# Minibinder variants against a nitroreductase family deazaflavin-dependent oxidoreductase

The target is a nitroreductase family deazaflavin-dependent oxidoreductase, with the sequence: MKSDTRRSGRWLRWMYRGGRPNRLARAMNRSWTVVHSSGLVPRLVTLEVPGRRTGRIISFPLVMADHRGERYLVAMLGQHTNWVLNLRANGDRAVLRHGRRTSVRLVEVEPAERAPILRRYLALAPGARPHIPVDRHAPLEDFHKIAAQIPVFRLTAP
The starting design is a 66-residue minibinder, with the sequence: DEEEEEEFAELFSAFGNFEEMRKLLETVLKKIKKMPNSKDKKKLKKLEKEVEAQLEEYDEIAKEMQ

Modelled complex:
């Protein structure tokens, strides 16, 4: 393996190499509902947002980063990822599943404030490391250099 | 479709591999078994059975991958 950057893409391609999810992909799809929605793994949550085109509720399994008493979600695939677009179309409101269902509002964190949250997120989300071009042990300055590219949202009351 | 592919990418970023998801399921199972009996006992027992079934499926898949 040359780097972690390609690891998640290879998993996805392997899991769908016949144009359909294989047995492992189907098993993992069932598992994330339990793991991310149960409230039993503190860092793992499910975000529900209406699809901006269909209105159907779409569930997104995400890692929740805790930092200085606040809770954050990170758009590791950038500002054009579909869950961010759906969130924006819904007035920055969503439902968080973590054992219970809670209505939340997501407030985007200013780029200058993101770096310590991104470093914490990277410590909690091992599979996200290929998508964030900074080593998880790097000094904070390195996170500042890429912070503007990675939206971060604070979970707040609706 | 493309939204499903992005959701899967987000999912796999959370744990990195198959074995990590299995460990997360084991963690969930252990926590369910330690929870005190409560008003949700029926729901917890149903969840426990579901997690056990999923762990069995992972073990079967692991045998096929050998």
């Amino acid at each position: 393996m040359k780097s972690d950057t390609r690891r998640s893409g290879r998993w996805l391609r392997w899991m769908y190499r016949g144009g359909r999810p294989n047995r492992l992909a189907r098993a993992m799809n069932r598992s994330w509902t339990v793991v991310h929605s149960s409230g039993l793994v503190p860092r793992l949550v499910t975000l529900e947002v209406p699809g901006r085109r269909t209105g159907r509720i779409i569930s997104f399994p995400l890692v929740m980063a805790d930092h200085r008493g606040e809770r954050y979600l990170v758009a590791m695939l950038g500002q054009h990822t579909n869950w961010v677009l759906n969130l924006r179309a819904n007035g920055d409101r969503a439902v968080l599943r973590h054992g219970r269902r809670t209505s939340v509002r997501l407030v985007e964190v200013e780029p200058a404030e993101r770096a310590p949250i991104l470093r914490r997120y990277l410590a909690l989300a091992p599979g996200a490391r290929p998508h964030i071009p900074v080593d998880r042990h790097a000094p904070l300055e390195d996170f500042h250099k890429i912070a503007a590219q990675i939206p971060v949202f604070r979970l707040t009351a609706p | 479709d493309e939204e499903e592919e992005e959701e899967f990418a987000e999912l796999f970023s959370a744990f990195g591999n198959f074995e990590e998801m299995r460990k997360l399921l084991e963690t969930v199972l252990k926590k369910i078994k330690k929870m005190p009996n409560s008003k949700d006992k029926k729901k917890l027992k149903k969840l426990e059975k579901e997690v056990e079934a999923q762990l069995e499926e992972y073990d079967e898949i692991a045998k096929e991958m050998q």

Every structure and every outcome here is computed; nothing has been measured at the bench.

1. The first variant carries three mutations to the starting design: Phe12Met in helix 1, Leu24Phe in helix 2 and Tyr58Leu in helix 3. Phe12 packs on the target's Leu12, Met15 and Met28, Leu24 on its Val35 and Leu44, and Tyr58 on its Ala27, Met28 and Ser31, with a hydrogen bond to Ser31. The variant is less likely to bind, by the model, so the starting design remains the best so far. Phe24 actually gains contacts, reaching the target's Trp32 and Val41, but Met12 keeps only Leu12 and Leu58 keeps only Met28. The lost aromatic surface and the lost hydrogen bond to Ser31 probably outweigh the gain, though the three mutations are not separated.

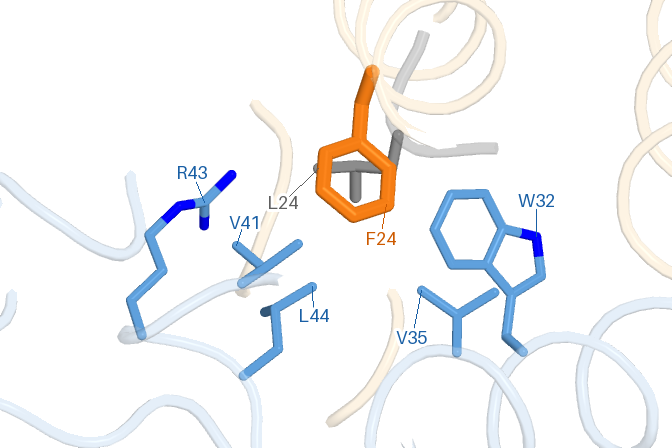
Leu24Phe, with the old side chain in gray, the new one in orange and the target's Trp32, Val35, Val41, Arg43 and Leu44 in blue. Throughout, dashed lines are the polar contacts of just the one model drawn; a bond that most other predictions lack is treated as absent in the text.

2. Next come Glu2Ser and Glu5Ala in helix 1 and Leu47Ile in helix 3. Glu2 only grazes the target's Asn82, Glu5 has no lasting contact with the target, and Leu47 packs on its Val34. Predicted affinity increases, and all three mutations are carried forward in the best design so far. Ser2 and Ala5 touch the target no more than their predecessors did, while Ile47 moves to the target's Ser37 and Ser38. The binder also settles differently, and Glu6 now packs on Phe60 and Leu77 of the target. Those new Glu6 contacts may help, but the source of the gain cannot be assigned to any one mutation.

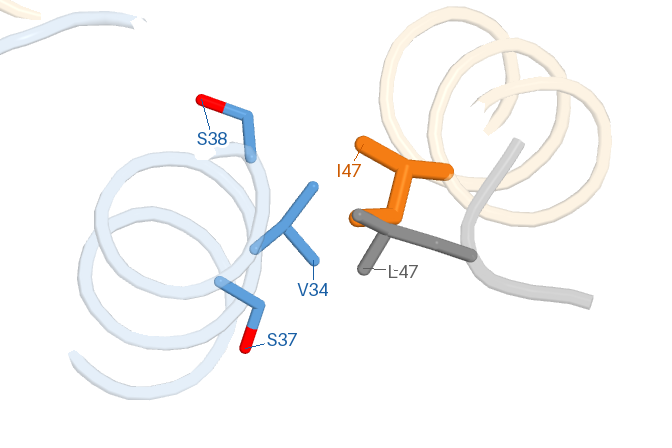
Leu47Ile beside the target's Val34, Ser37 and Ser38.

3. Glu6Leu in helix 1, Glu19Leu in helix 2 and Tyr58Thr in helix 3 are made together. Glu6 hydrogen-bonds to the target's Thr81 and Asn82 and packs on Phe60 and Leu77; Glu19 has no steady contact; Tyr58 packs on Ala27 and Ser31 and hydrogen-bonds to Ser31. By the model, this variant is less likely to bind than the best design so far, which is kept. Leu6 ends up without a steady partner, Leu19 gains none, and Thr58 only brushes Ala27 and Ser31. Leucine cannot replace the hydrogen bonds of Glu6, and threonine is much smaller than tyrosine; either loss could contribute.

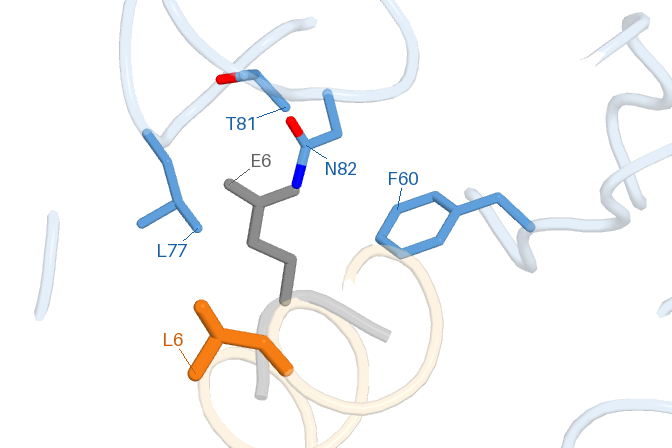
Glu6Leu beside the target's Phe60, Leu77, Thr81 and Asn82.

4. This variant changes three neighbors in helix 1: Ser2Thr, Glu6Met and Glu7Asp. Ser2 lies loosely against the target's Asn82, Glu6 has the hydrogen bonds and packing just described, and Glu7 packs on Pro61. Predicted affinity stays about where it was, and the best design so far is unchanged. Thr2 forms a backbone hydrogen bond to Asn82, Met6 packs on Phe60 and Pro61, and Asp7 turns to Leu77. Met6 gives up the hydrogen bonds of Glu6 but still packs on the target, which may be why the exchange comes out even.

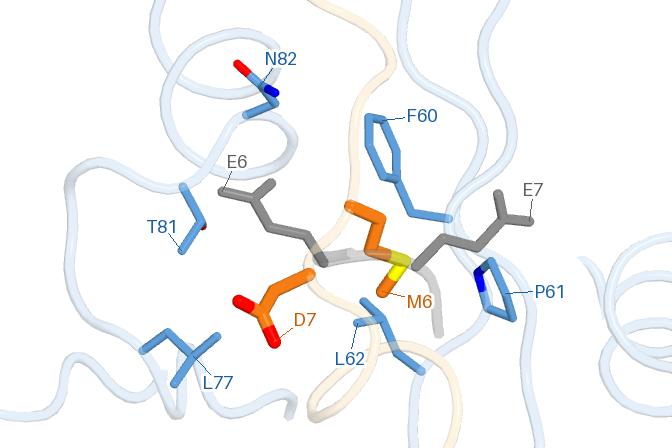
Glu6Met and Glu7Asp beside the target's Phe60, Pro61, Leu62, Leu77, Thr81 and Asn82.

5. Ser13Tyr in helix 1 is combined with Leu44Ser and Glu60Trp in helix 3. Ser13 packs on the target's Met76 and Ala128 and shares a backbone hydrogen bond with Gly127; Leu44 packs on Ser38; Glu60 scarcely meets Arg23. The variant is far less likely to bind, by the model, and none of its mutations is kept. The complex is placed too uncertainly for new contacts to be read. Tyrosine is much bulkier than serine and may not fit beside Gly127, but this remains a guess, with two other mutations present.

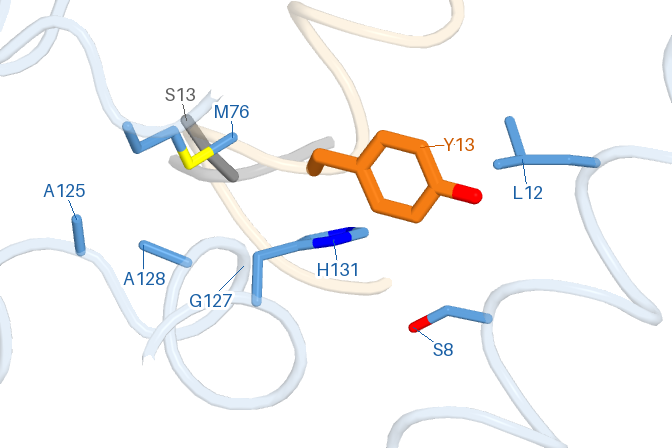
Ser13Tyr beside the target's Ser8, Leu12, Met76, Ala125, Gly127, Ala128 and His131.

6. Glu10Gln, in helix 1, is tested alone. Glu10 lies along the target's Phe60, Pro61, Leu62 and Met76. The model sees no real difference in binding, and Glu10 stays. Gln10 still packs on Pro61 and Leu62. Glutamine has nearly the size of glutamate but no charge, so the charge itself seems to matter little here.

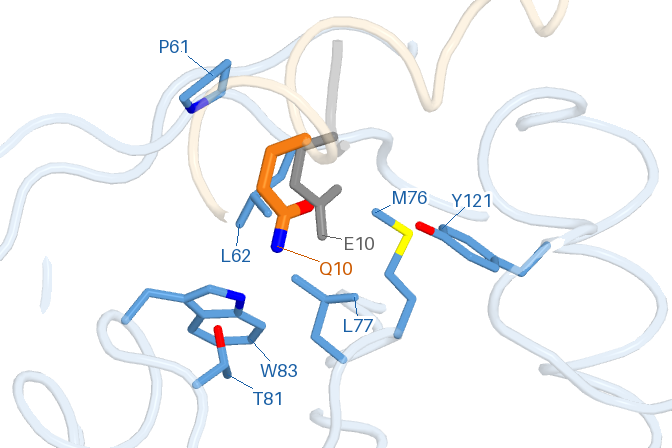
Glu10Gln beside the target's Pro61, Leu62, Met76, Leu77, Thr81, Trp83 and Tyr121.

7. Phe8Gly and Ser13Leu, both in helix 1, join Gln54Ala in helix 3. Phe8 packs on the target's Met15, Ala25 and Met28, Ser13 has the contacts given above, and Gln54 hydrogen-bonds to Ser31. Predicted affinity decreases, leaving the best design so far in place. Gly8 touches nothing steadily and Ala54 only grazes Ser31, whereas Leu13 packs on Met76, Leu77 and His131. Glycine has no side chain to fill the space left by Phe8, a likely part of the loss, though the variant does not isolate it.

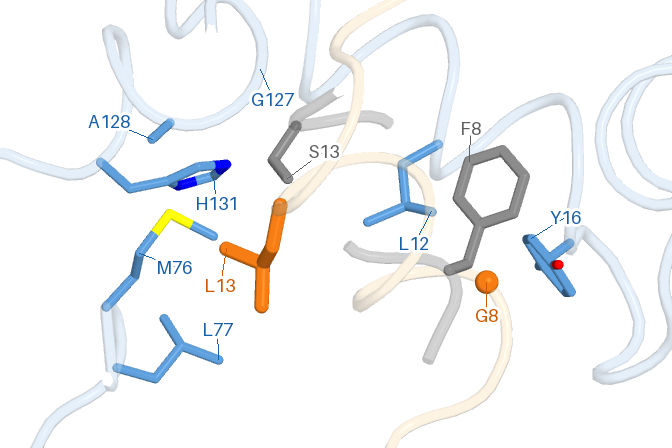
Ser13Leu and Phe8Gly beside the target's Leu12, Tyr16, Met76, Leu77, Gly127, Ala128 and His131.

8. The mutations here are Phe8Leu and Phe15Tyr in helix 1 and Glu19Arg in helix 2. Phe8 packs on the target's Met15, Ala25 and Met28, Phe15 packs on Trp32, and Glu19 is free of steady contact. Predicted affinity falls sharply, and the variant is dropped. Leu8 now packs only on Tyr16, Tyr15 hydrogen-bonds to the target's His36 instead of packing on Trp32, and Arg19 still finds no partner. Leucine covers less surface than phenylalanine, but the contacts do not explain so large a fall.

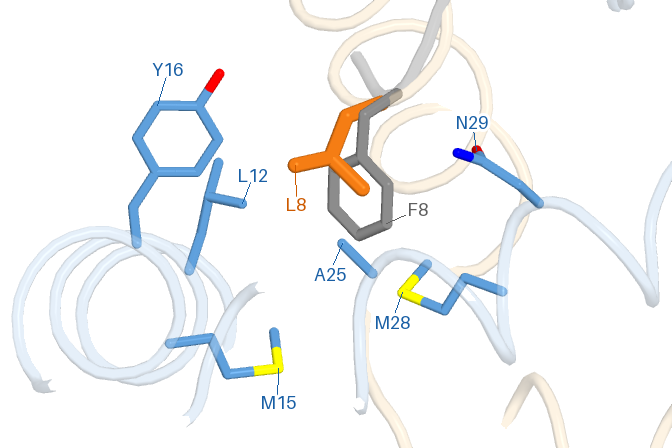
Phe8Leu beside the target's Leu12, Met15, Tyr16, Ala25, Met28 and Asn29.

9. Glu6Leu returns, now with Glu10Arg one helical turn further along helix 1. Glu6 bonds to the target's Thr81 and Asn82 and packs on Phe60 and Leu77; Glu10 packs on Phe60, Pro61, Leu62 and Met76. The variant is far less likely to bind, by the model, and the best design so far stands. Leu6 again has no steady contact, and Arg10 does little more than approach Leu77 as the binder shifts. The loss of the hydrogen bonds of Glu6 fits the result, but Arg10 may be equally to blame.

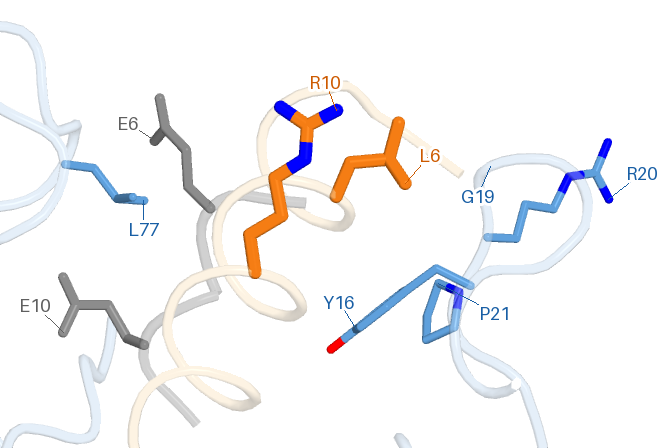
Glu6Leu and Glu10Arg, with the old binder laid onto the new pose, beside the target's Tyr16, Gly19, Arg20, Pro21 and Leu77.

10. Ser13Ile is made alone. Ser13 packs on the target's Met76 and Ala128 and pairs backbone to backbone with Gly127. Predicted affinity hardly moves, so Ser13 remains for now. Ile13 adds packing on Leu77 and pairs with the backbone of Ala128 instead. Meanwhile Glu6 loses its packing on Phe60 and Leu77 and its hydrogen bond to Thr81, which may cancel the benefit of the larger apolar side chain.

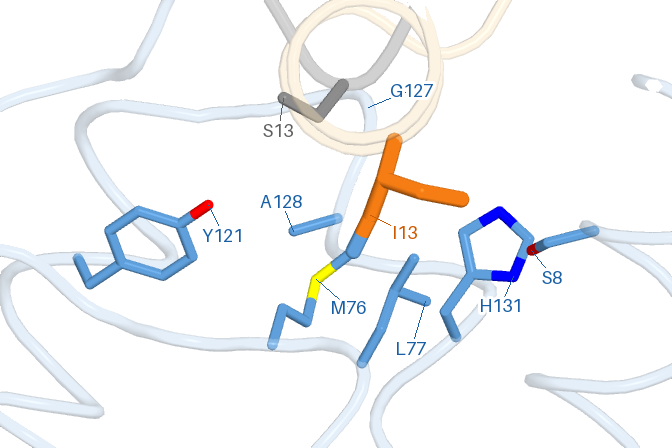
Ser13Ile beside the target's Ser8, Met76, Leu77, Tyr121, Gly127, Ala128 and His131.

11. Leu44Val, in helix 3, is also a single mutation. Leu44 packs on the target's Ser38. By the model, the variant is less likely to bind, and Leu44 is retained. Val44 has no steady contact with the target, and Ile47 and Tyr58 each lose one as well. Valine is shorter than leucine and probably does not reach far enough.

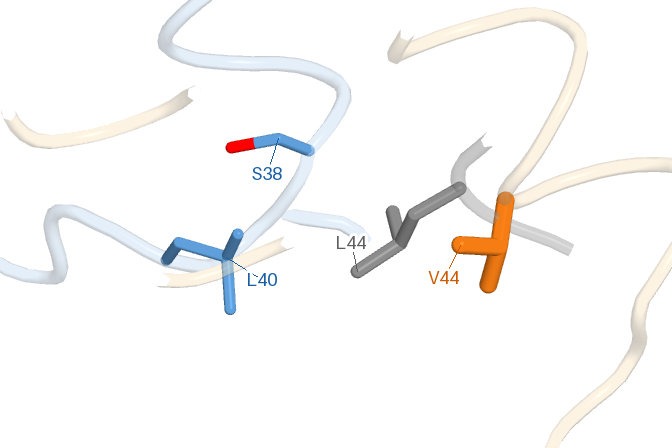
Leu44Val beside the target's Ser38 and Leu40.

12. Three mutations in helix 1 follow: Glu7Phe, Ser13Ile and Phe15His. Glu7 packs on the target's Pro61, Ser13 on Met76 and Ala128, and Phe15 on Trp32. Predicted affinity increases, and all three enter the best design so far. Phe7 packs on Asn29, Trp32 and Pro61; Ile13 packs on Met76, Leu77 and Ala128 and pairs with the backbone of both Gly127 and Ala128; His15 packs on Trp32 and Leu44 and hydrogen-bonds to His36. Since Ser13Ile alone changed little, the gain probably depends on Phe7, His15 or the combination.

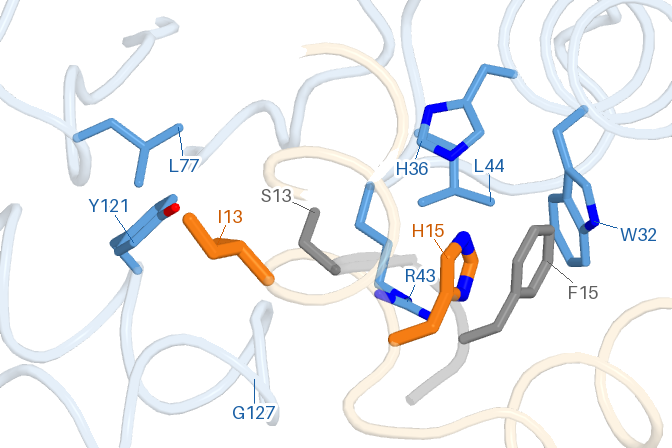
Ser13Ile and Phe15His beside the target's Trp32, His36, Arg43, Leu44, Leu77, Tyr121 and Gly127.

13. Glu57Met, in helix 3, is made alone. Glu57 forms a salt bridge with the target's Arg20 and packs on Leu24. The variant is more likely to bind, by the model, and Met57 is carried forward. It packs on Leu24, Ala27 and Met28. An apolar side chain appears to suit this apolar patch better than a charged one, even at the cost of a salt bridge.

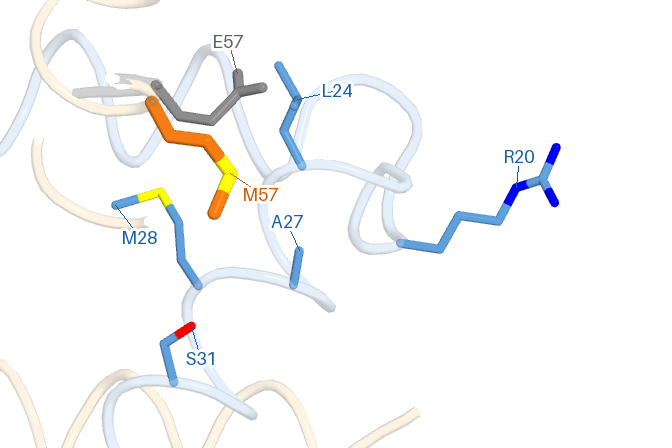
Glu57Met beside the target's Arg20, Leu24, Ala27, Met28 and Ser31.

14. Glu4Leu in helix 1 is joined by Met21Arg and Lys31Arg in helix 2. Glu4 packs on the target's Pro21 and makes a backbone hydrogen bond to Tyr16, Met21 packs on Trp32, and Lys31 hydrogen-bonds to the backbone of Leu40. Predicted affinity drops steeply, and the best design so far is kept. Yet Leu4 still packs on Pro21, Arg21 on Trp32, and Arg31 keeps its hydrogen bond. Only the backbone bond of residue 4 and two contacts elsewhere disappear, too little to explain the size of the fall.

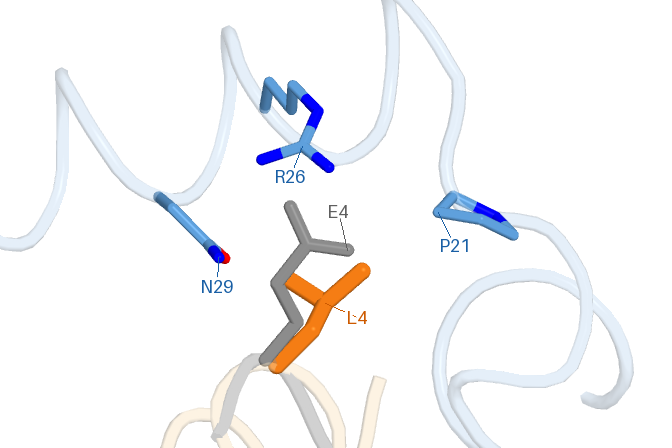
Glu4Leu beside the target's Pro21, Arg26 and Asn29.

15. Leu11Arg and Phe12Leu in helix 1 come with Glu50Met in helix 3. Leu11 packs on the target's Trp32 and Pro61, Phe12 on Ser8 and Leu12, and Glu50 on Ser31 and Val34, with a hydrogen bond to Ser31. The model rates the variant far less likely to bind, and it is set aside. Arg11 hydrogen-bonds to Tyr16 and Asn29 but leaves Pro61, Leu12 merely grazes Gly127, and Met50 keeps only Val34. Putting a charge where an apolar side chain sat may be costly, but the three effects cannot be separated.

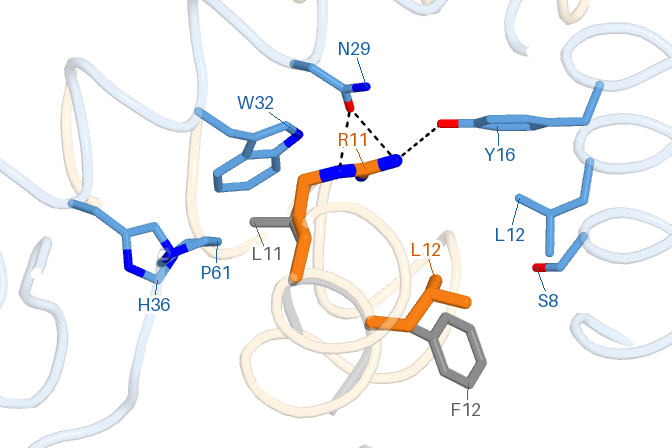
Leu11Arg and Phe12Leu beside the target's Ser8, Leu12, Tyr16, Asn29, Trp32, His36 and Pro61.

16. Glu3Asp in helix 1 is paired with Ile47Val in helix 3. Glu3 packs on the target's Ile58 and Asn82, and Ile47 on Val34 and Leu40. Predicted affinity increases, and both mutations join the best design so far. Asp3 still packs on Ile58 and now hydrogen-bonds to Asn82, while Val47 packs on Val34 and Ser38. The new hydrogen bond is a plausible source of the gain, but Val47 could also contribute.

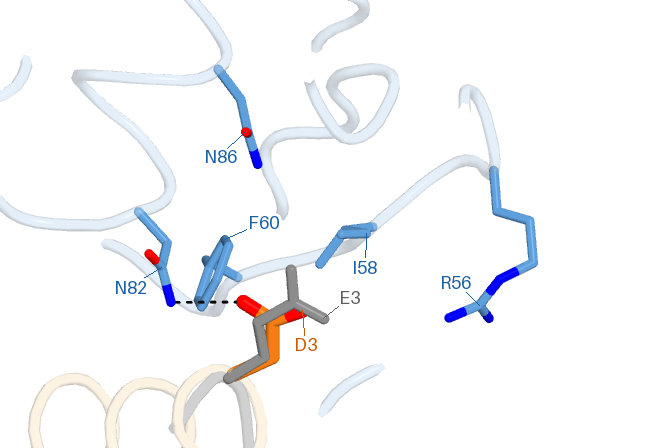
Glu3Asp beside the target's Arg56, Ile58, Phe60, Asn82 and Asn86.

17. Glu4Pro and Phe8Met both fall in helix 1. Glu4 barely reaches the target's Ala25 and Arg26, and Phe8 packs on Ala25 and Met28. The variant is less likely to bind, by the model, so neither mutation is kept. Pro4 packs on Tyr16 and Pro21 and makes a backbone hydrogen bond to Tyr16, and Met8 moves to Leu12 and Tyr16. However, Ser2 and Asp3 both lose their hydrogen bonds to Asn82, which probably accounts for part of the decrease.

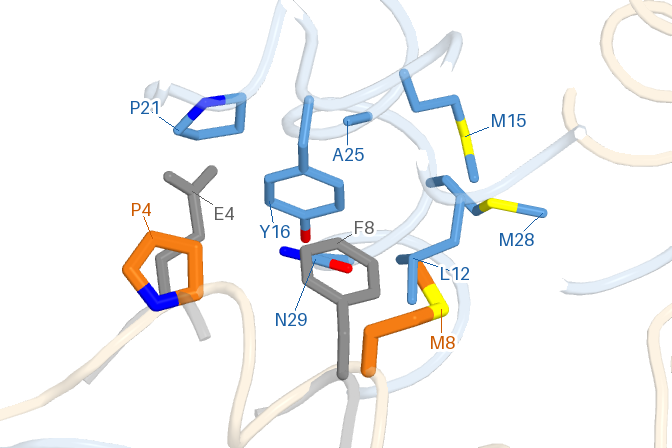
Phe8Met and Glu4Pro beside the target's Leu12, Met15, Tyr16, Pro21, Ala25, Met28 and Asn29.

18. Phe8Met is tried again, this time with Ile61Phe in helix 3. Phe8 packs on the target's Ala25 and Met28, and Ile61 on Trp11 and Trp14. Predicted affinity is essentially level with that of the best design so far, which is left as it is. Met8 packs on Leu12, Met15 and Tyr16, while Phe61 keeps Trp11 but loses Trp14. Methionine is also large and apolar, so it may find enough replacement contacts at position 8.

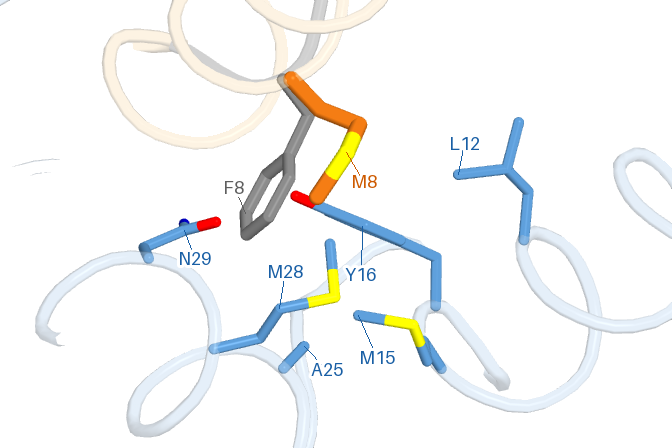
Phe8Met beside the target's Leu12, Met15, Tyr16, Ala25, Met28 and Asn29.

The best design overall is the variant of paragraph 16. It differs from the start by Glu2Ser, Glu3Asp, Glu5Ala, Glu7Phe, Ser13Ile, Phe15His, Leu47Val and Glu57Met, and the model rates it far more likely to bind than the starting design. Its sequence is: DSDEAEFFAELFIAHGNFEEMRKLLETVLKKIKKMPNSKDKKKLKKVEKEVEAQLEMYDEIAKEMQ

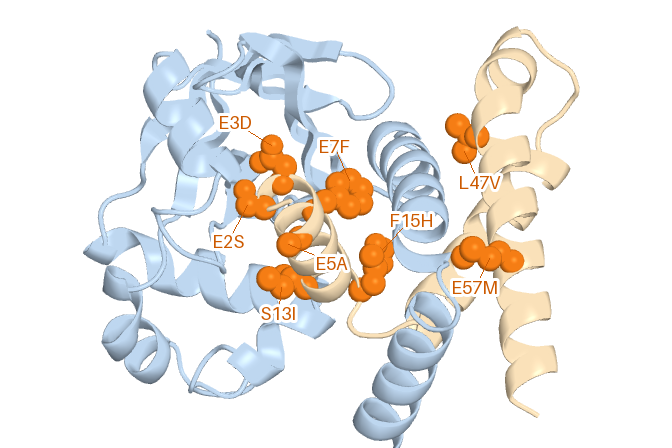
The whole final complex, with the target in pale blue, the binder in pale orange and the side chains that differ from the start as orange spheres.

## What this target wants from a binder

The predictions favor a mostly apolar surface with a few well-placed polar groups. The clearest lessons come from single mutations: methionine is preferred to glutamate at position 57, against the target's Leu24 and Met28, and leucine to valine at position 44. Glutamine does as well as glutamate at position 10.

In helix 1, an acid at position 3 and Glu6 serve the polar edge around the target's Asn82. Leucine at position 6 appears only in losing variants, although methionine there accompanied no change. Phe7, Ile13 and His15 arrived together in a better variant; isoleucine alone at position 13 was neutral, and tyrosine there appeared in a much worse one. Positions 8, 11 and 12 hold large apolar side chains, and variants that shrink or charge them mostly lose, though methionine at position 8 was once neutral.

In helix 2, Phe18, Met21 and Leu24 pack around the target's Trp11, Trp32 and Leu44. In helix 3, a small branched apolar residue suits position 47, while Gln54 and Tyr58 look worth keeping, since variants that replaced them were worse. These last lessons rest on combined mutations and are less certain. What the predictions advise against is trading large apolar contacts for small or charged side chains, or giving up the hydrogen bonds near Asn82 without new packing in return.